Nanobody edits against an Oikopleura HMG box protein

The target is a sequence from an HMG box domain-containing protein of Oikopleura dioica: MGRAKKDPNAPKRPQTAFFLFAADNRADAKKCLPEGSRVSEVAKKLGVMWKEVDAKTKEKYQSQAEENKAKYAEEMEAYRNSQAVTANDSE

The starting binder is a nanobody of 113 residues: QVQLQESGGGLVQPGGSLRLSCAASGTTVSTHPMGWYRQAPGKERELVASIFTKGFTLYAESVEGRFTISRDNVKNTLYLQMNSLKPEDTAMYYCRDFDTNSWGQGTQVTVSS

The predicted pose of the binder on its target:
Amino acid sequence: MGRAKKDPNAPKRPQTAFFLFAADNRADAKKCLPEGSRVSEVAKKLGVMWKEVDAKTKEKYQSQAEENKAKYAEEMEAYRNSQAVTANDSE
Amino acid sequence: QVQLQESGGGLVQPGGSLRLSCAASGTTVSTHPMGWYRQAPGKERELVASIFTKGFTLYAESVEGRFTISRDNVKNTLYLQMNSLKPEDTAMYYCRDFDTNSWGQGTQVTVSS
């Protein structure tokens, strides 16, 4: 029963390793592309970059993502418990 | 107040190597995305290599495997190691700081027998 629903108080899903990498590099990637490049081309460039990134950098982002995932799991457990209590109290 | 000064260009035979340097002042090479561009006669200026703030590097397909961008944070200098040079690499080479949109004056590379 621990399924999250659209609720502004629900914990937000953690970003994946790729998304953490992309957040660090998006501004630079945009600046390096020709003027007027579209958002989709920036995203494609970041995807190519992620495939070529060295192992130590990839491990860094994967470790950060795993830490965030563990924290999210704890927050979701607390949230599910609060939702069960709130649902009972609403009667 | 940002100044970029390229050096290391010259005449080299096909298959040869050159190392370009871009000495920077008024900016910090290690914390800004930086790049090397080239412009051959009658052609548009093109990006050939870049290095991101976090150290990730990118290359144009025409130079991949032959050129290497790097930087020395102590000397505040950007480098382009160019190996296996071809006549089509002949161009004026420019250093650029992407954050300040600053350019150097260029250094000429000529690959000819």

The site is mostly helical, running from target Phe21 to Cys32 and from Lys45 to Tyr61, with Val53 and Asp54 in a loop. Numbering is sequential along each chain, not by an antibody scheme. Every structure and binding effect described here is computed, not measured. Each mutant is made from the current lead, the best design so far, and compared with it.

1. What does F98D do in CDR3? Result: Predicted binding is reduced. An aromatic ring gives way to a small acidic group, but neither the start nor the mutant has a reliable pose, so contacts cannot explain the difference. The start remains the current lead.

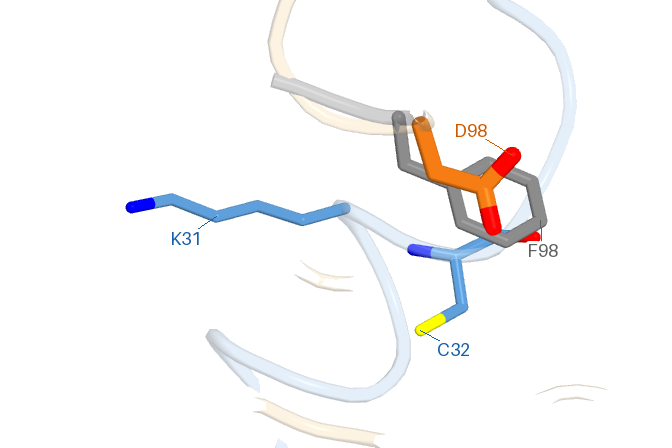
F98D near target Lys31 and Cys32, with the old binder laid onto the new pose, the old side chain gray, the new one orange and target residues blue. Only one of the repeated predictions is pictured each time, with dashes for its possible hydrogen bonds; the text goes by what most predictions agree on, which may be fewer bonds.

2. How does T53Y + D99W fare? Result: It scores below the start and is set aside. Large aromatics replace small polar residues in CDR2 and CDR3. The model still cannot place the binder with confidence, leaving the cause unclear.

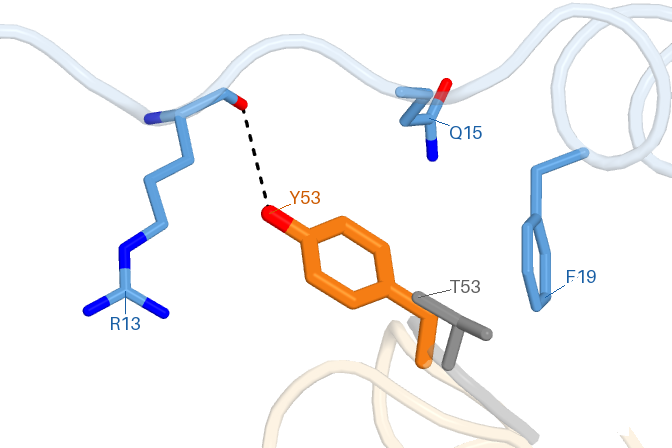
T53Y near target Arg13, Gln15 and Phe19, with the old binder laid onto the new pose.

3. What about F98P + D99P? Result: The pair is expected to hurt and is not kept. Consecutive prolines restrict the CDR3 backbone and remove both a ring and a charge, though there is no dependable pose to show which change matters.

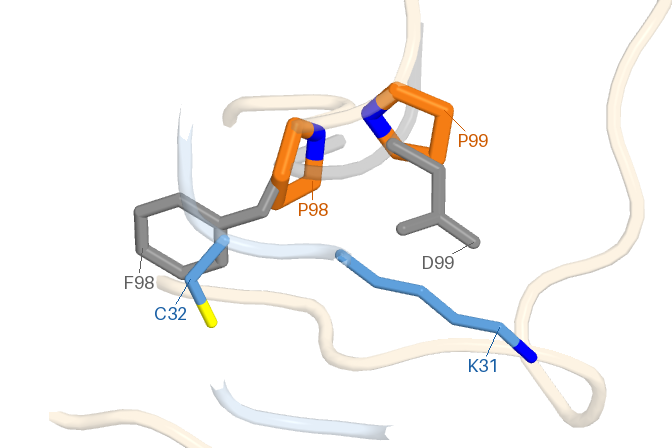
F98P + D99P near target Lys31 and Cys32, with the old binder laid onto the new pose.

4. What happens with F52L + Y59G in CDR2? Result: Predicted binding is improved, and this mutant becomes the current lead. A well-defined pose appears, with binder Leu52 resting against target Asn25, Asp28 and Met49. Binder Gly59 makes no consistent contact. Leucine may fit better than the rigid phenyl ring, or removing tyrosine may clear an obstruction; the two effects cannot be separated.

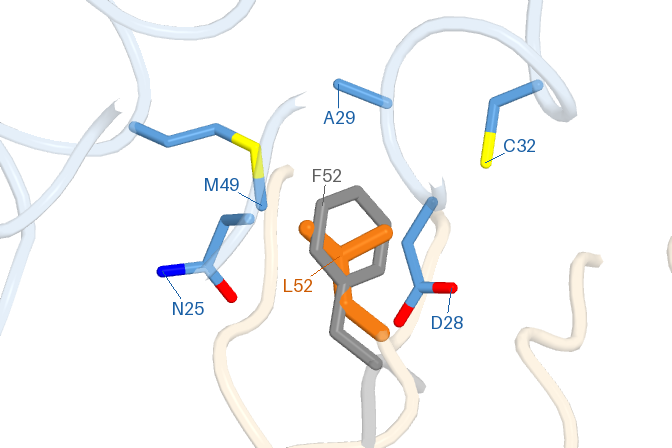
F52L beside target Asn25, Asp28, Ala29, Cys32 and Met49.

5. What is the effect of T53S in CDR2? Result: Predicted affinity decreases sharply, and the edit is dropped. Binder Thr53 hydrogen-bonds to target Asp28 through both backbone and side chain, whereas the mutant has no reliable pose. Serine keeps the hydroxyl, so those bonds do not explain the loss. This lead's pose may simply be easy to upset.

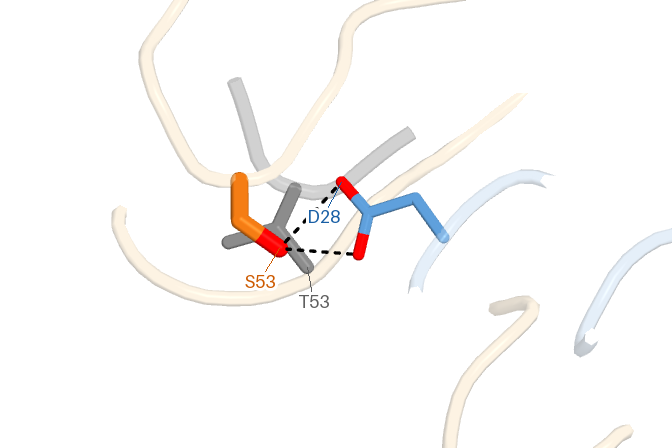
T53S beside target Asp28.

6. How does P33L + L58F compare? Result: It scores below the current lead, which stays. In the lead, CDR1 Pro33 touches target Asp28, and CDR2 Leu58 lies against target Lys45, Val48 and Met49. With both enlarged, the pose becomes uncertain. Crowding at either position is plausible.

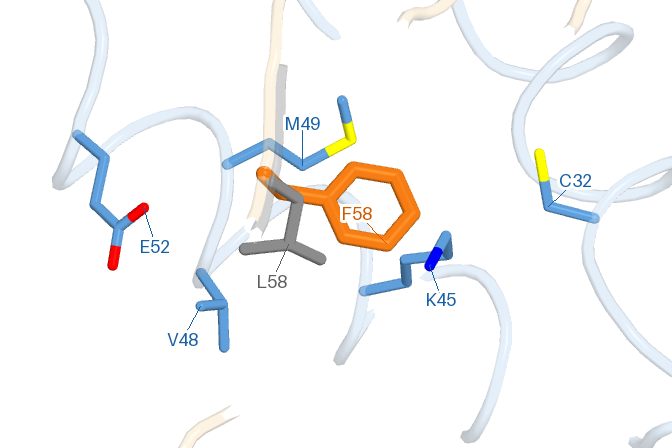
L58F near target Cys32, Lys45, Val48, Met49 and Glu52, with the mutant laid onto the earlier pose.

7. What does T53I + D99E change? Result: Predicted binding is greatly reduced, so neither edit is kept. Isoleucine lacks the hydroxyl that binder Thr53 offers target Asp28. Glutamate keeps the charge with which binder Asp99 forms a salt bridge to target Lys31, but reaches farther. Either change could account for the loss of a clear pose.

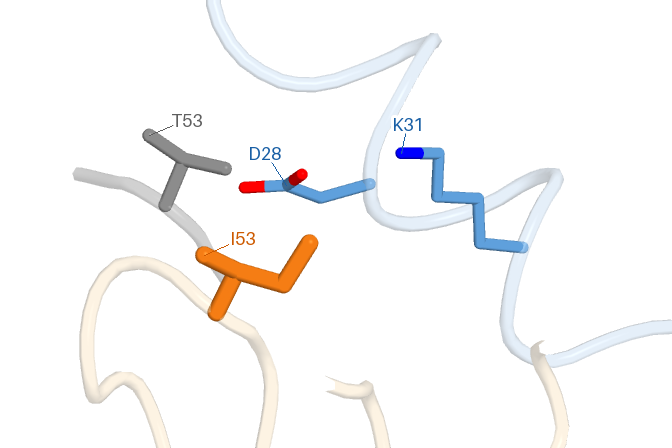
T53I beside target Asp28 and Lys31.

8. What follows from L52V in CDR2? Result: It is expected to hurt badly, and leucine stays. Binder Leu52 spans target Asn25, Asp28 and Met49, while the mutant cannot be placed reliably. Valine is shorter and branches next to the backbone, which suggests that this position needs reach and shape as well as nonpolar character.

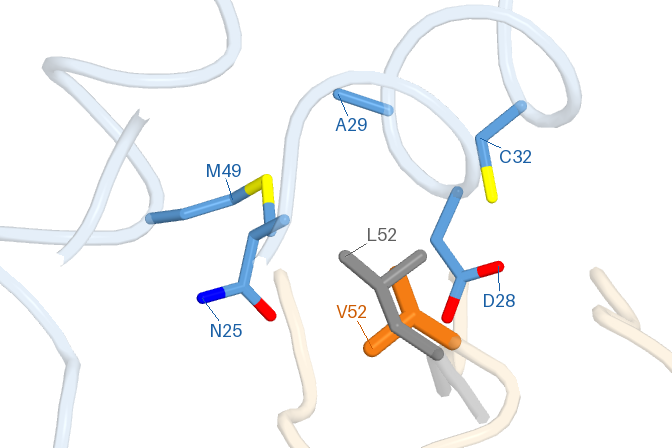
L52V beside target Asn25, Asp28, Ala29, Cys32 and Met49.

9. How does S50G + F56V fare in CDR2? Result: Predicted binding is essentially unchanged, and the current lead stands. Binder Gly50 gives up serine's contact with target Cys32. Where binder Phe56 meets target Phe21, Asn25, Val53 and Thr57, valine reaches only the last. The pose shifts, and binder Lys54 and Leu58 leave target Asp24 and Lys45, respectively. Binder Pro33 gains target Lys31, and the backbone of binder Thr57 forms hydrogen bonds with target Asp54. Gains and losses appear to cancel.

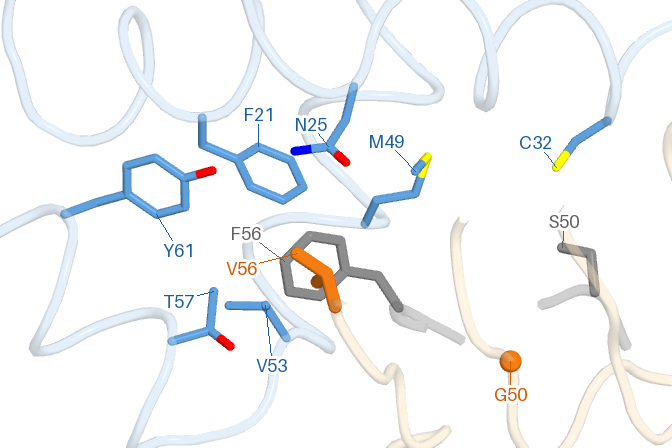
S50G + F56V among target Phe21, Asn25, Cys32, Met49, Val53, Thr57 and Tyr61.

10. What about K54N + F98Y? Result: The mutant scores far below the current lead and is discarded. In the lead, CDR2 Lys54 lies against target Asp24, and CDR3 Phe98 against target Lys31 and Cys32. One edit removes a positive charge beside an acid, and the other adds a hydroxyl to a packing ring. Either might be why the pose is no longer well defined.

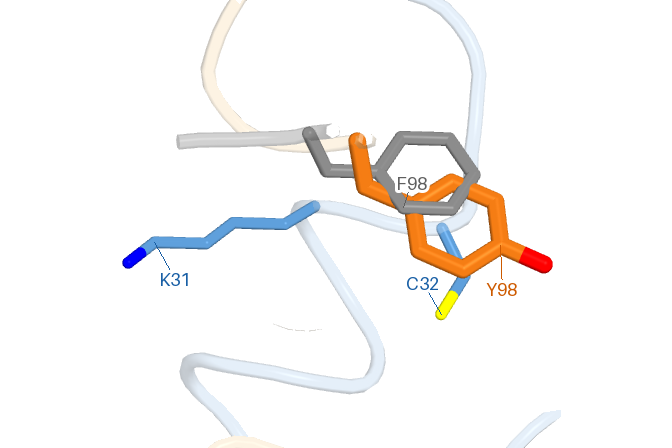
F98Y beside target Lys31 and Cys32.

11. What does S50N + F56L do in CDR2? Result: Predicted affinity decreases, and the pair is dropped. A polar amide replaces the binder serine next to target Cys32, and leucine replaces the ring lying on target Phe21, Asn25, Val53 and Thr57. No clear pose remains. Mutant 9 tolerates losing that ring, so asparagine is a suspect, but it is not tested alone.

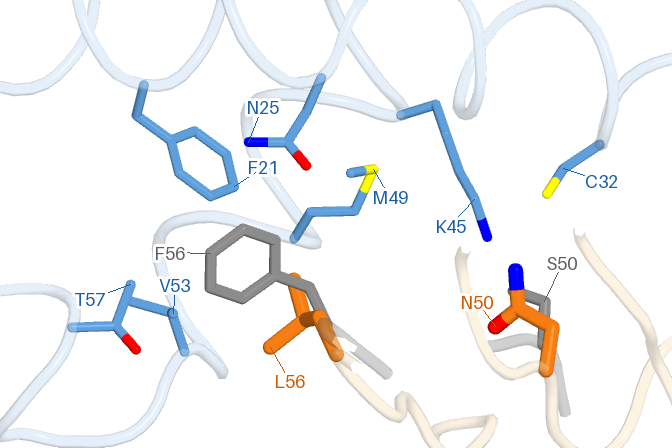
S50N + F56L among target Phe21, Asn25, Cys32, Lys45, Met49, Val53 and Thr57.

12. How does P33G in CDR1 compare? Result: Predicted binding is strongly reduced, and proline is retained. Binder Pro33 sits against target Asp28, whereas the glycine mutant has no dependable pose. Glycine removes the side chain and loosens the backbone, so some compact bulk here probably supports the interface.

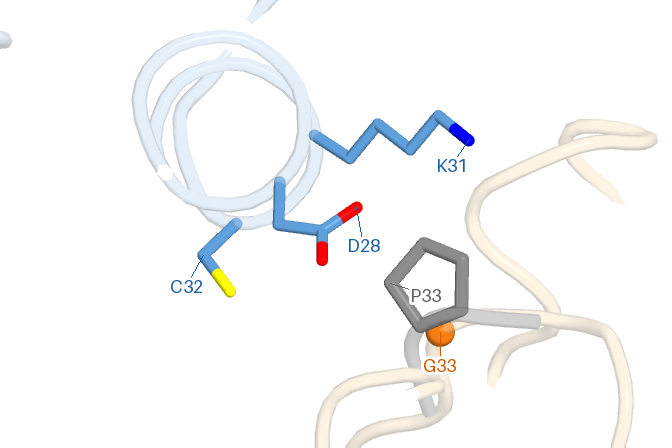
P33G beside target Asp28, Lys31 and Cys32.

13. What happens with L52E + T57Y in CDR2? Result: This pair is expected to hurt a great deal and is set aside. Binder Leu52 nestles against target Asn25, Asp28 and Met49, while binder Thr57 only grazes target Met49 and Glu52. The mutant's pose is uncertain. Placing an acid beside target Asp28 is a likely cause, although the bulky tyrosine may contribute.

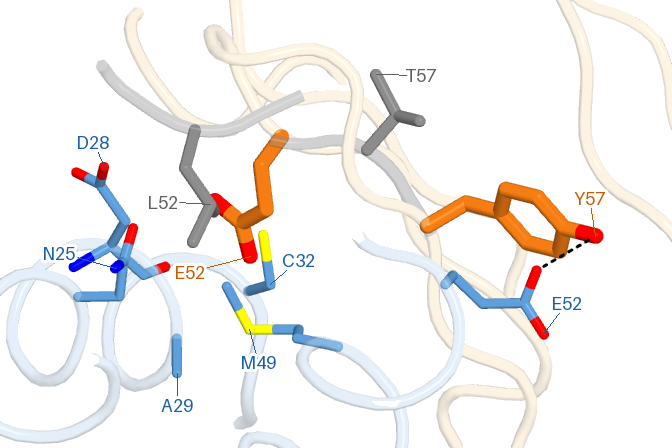
L52E + T57Y near target Asn25, Asp28, Ala29, Cys32, Met49 and Glu52.

14. What is the effect of S50M in CDR2? Result: Predicted affinity increases greatly, making this the current lead. Binder Met50 contacts target Cys32, as serine does, but its longer, flexible, nonpolar side chain probably fills the space better. The pose also shifts. Binder Pro33 gains target Lys31, and binder Thr57 makes a backbone-to-backbone hydrogen bond with target Asp54. Binder Phe56 trades target Phe21 and Val53 for Tyr61, and binder Leu58 leaves target Lys45. Mutant 9 gains some of the same contacts without a predicted benefit, so they are unlikely to be the whole explanation.

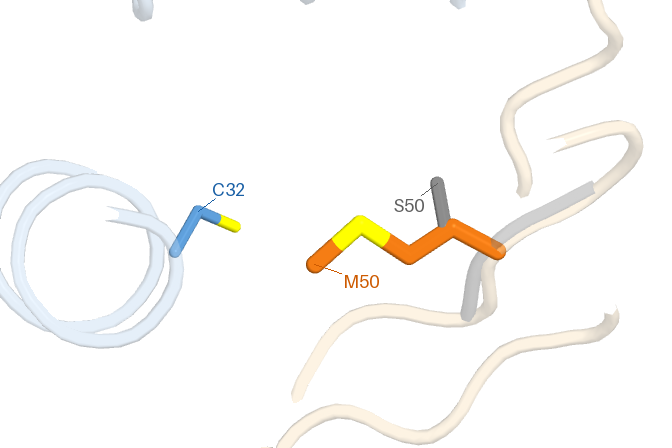
S50M beside target Cys32, with the old binder laid onto the new pose.

15. What does T53V do in CDR2? Result: It scores far below the current lead, so threonine stays. Valine has nearly the same shape but carries a methyl in place of the hydroxyl. Binder Thr53 bonds to target Asp28 through backbone and side chain, and the mutant has no reliable pose. The hydroxyl therefore seems important.

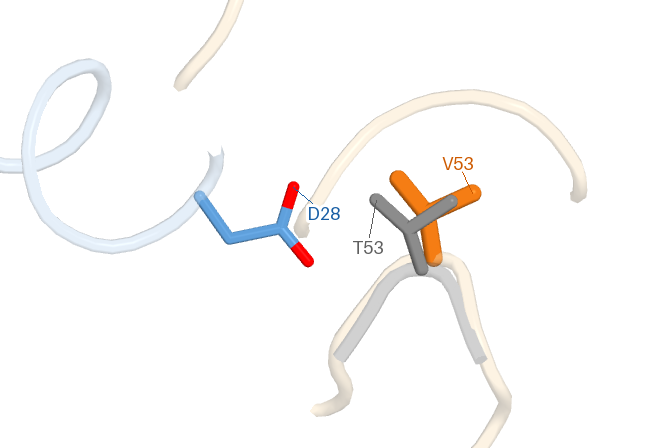
T53V beside target Asp28.

16. How does P33K + K54N fare? Result: Predicted binding is much reduced, and neither edit is carried forward. In the lead, CDR1 Pro33 contacts target Asp28 and Lys31, and CDR2 Lys54 contacts target Asp24. The mutant cannot be placed with confidence. The new lysine may crowd or repel target Lys31, but K54N also appears in mutant 10 and could contribute to both losses.

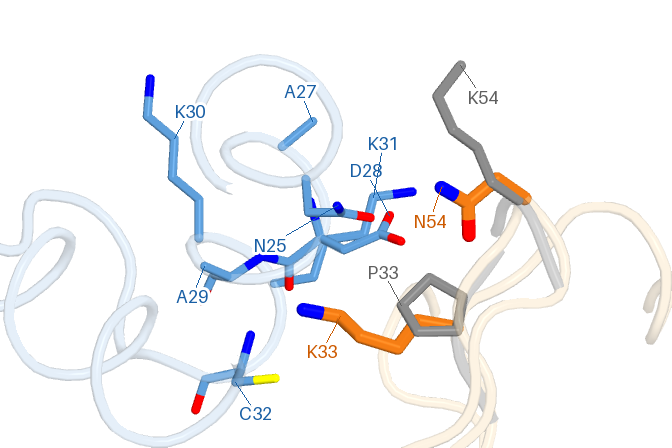
P33K + K54N near target Asn25 and Ala27 through Cys32, with the mutant laid onto the earlier pose.

17. What about P33V + T57L? Result: The pair is expected to help and becomes the current lead. CDR1 Val33 keeps proline's contacts with target Asp28 and Lys31. CDR2 Leu57 preserves the backbone hydrogen bonds to target Asp54 and replaces threonine's side-chain bond with packing. Binder Thr53 now also packs against target Asp28, as does binder Asp99 against target Lys31. A snugger fit may explain the gain, though neither edit can be credited alone.

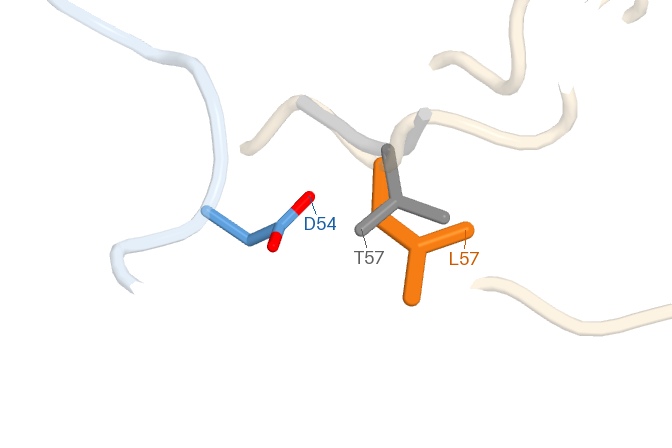
T57L beside target Asp54.

18. What does T53S do in this background? Result: Predicted binding is about unchanged, and threonine is retained. Binder Ser53 keeps both hydrogen bonds to target Asp28 and loses only the packing. The same edit is very costly in mutant 5, which suggests that the methyl is dispensable once the surrounding interface gives more support.

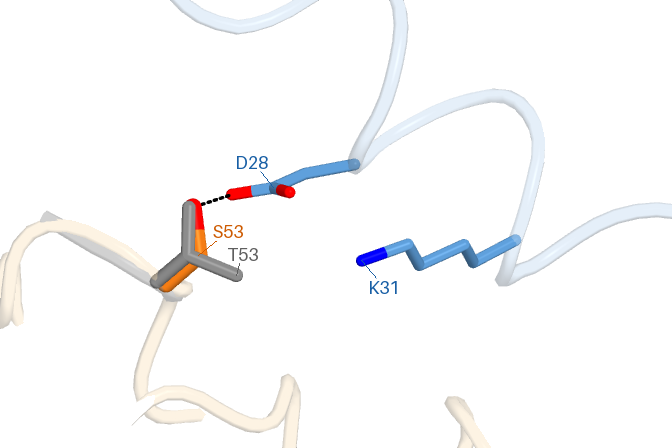
T53S beside target Asp28 and Lys31.

19. How does K54H + G59D in CDR2 compare? Result: Predicted affinity decreases, and the current lead stays. Binder His54 replaces lysine's packing on target Asp24 with a hydrogen bond to that residue's backbone. Binder Asp59 keeps glycine's backbone bond with target Glu52, while binder Thr53 loses its packing on target Asp28. Both edits make the binder less positive near target acids, which may outweigh the new bond.

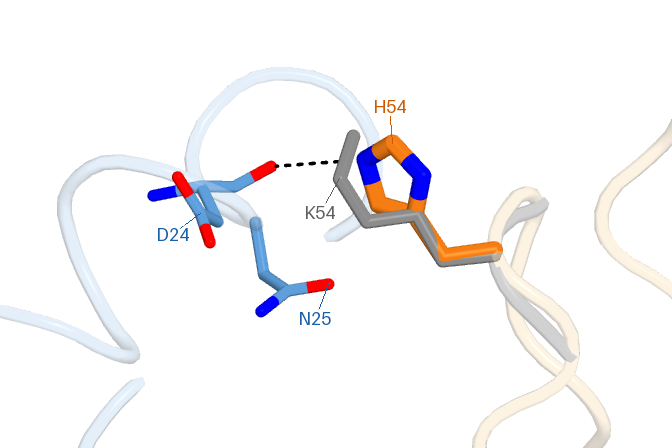
K54H beside target Asp24 and Asn25.

The best design overall is mutant 17, carrying P33V + S50M + F52L + T57L + Y59G. It scores far above the start and has a confidently predicted interface.

Its sequence is: QVQLQESGGGLVQPGGSLRLSCAASGTTVSTHVMGWYRQAPGKERELVAMILTKGFLLGAESVEGRFTISRDNVKNTLYLQMNSLKPEDTAMYYCRDFDTNSWGQGTQVTVSS

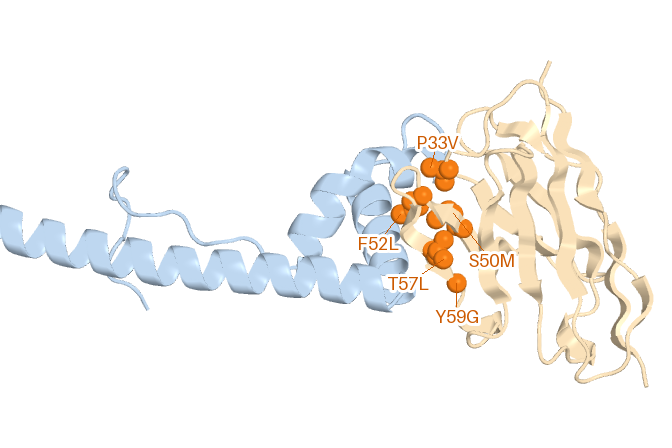
The final complex, with the target pale blue, the binder pale orange and side chains that differ from the start shown as orange spheres.

What does this target want from a binder? The predictions favor an interface carried mainly by CDR2, with nonpolar side chains of suitable reach. Binder Met50 meets target Cys32, Leu52 spans target Asn25, Asp28 and Met49, and Leu58 covers target Met49, Glu52 and Val53. Binder Phe56 touches target Asn25, Thr57 and Tyr61, though its ring may be replaceable. Compact Val33 and aromatic Phe98 add packing around target Lys31.

The favored polar contacts are a small hydroxyl side chain at binder position 53 for target Asp28, and backbone hydrogen bonds from binder Leu57 and Gly59 to target Asp54 and Glu52, respectively. Complementary charges complete the modelled interface: binder Lys54 lies beside target Asp24, while binder Asp99 and framework Glu61 form salt bridges with target Lys31 and Lys51, respectively.

The predictions argue most clearly against valine at binder position 52, removing the hydroxyl at 53, and glycine at 33. On the weaker evidence of paired edits, they also disfavor acids near the target's acidic residues, replacing binder Lys54, long side chains at 33, and altering binder Phe98 or Asp99.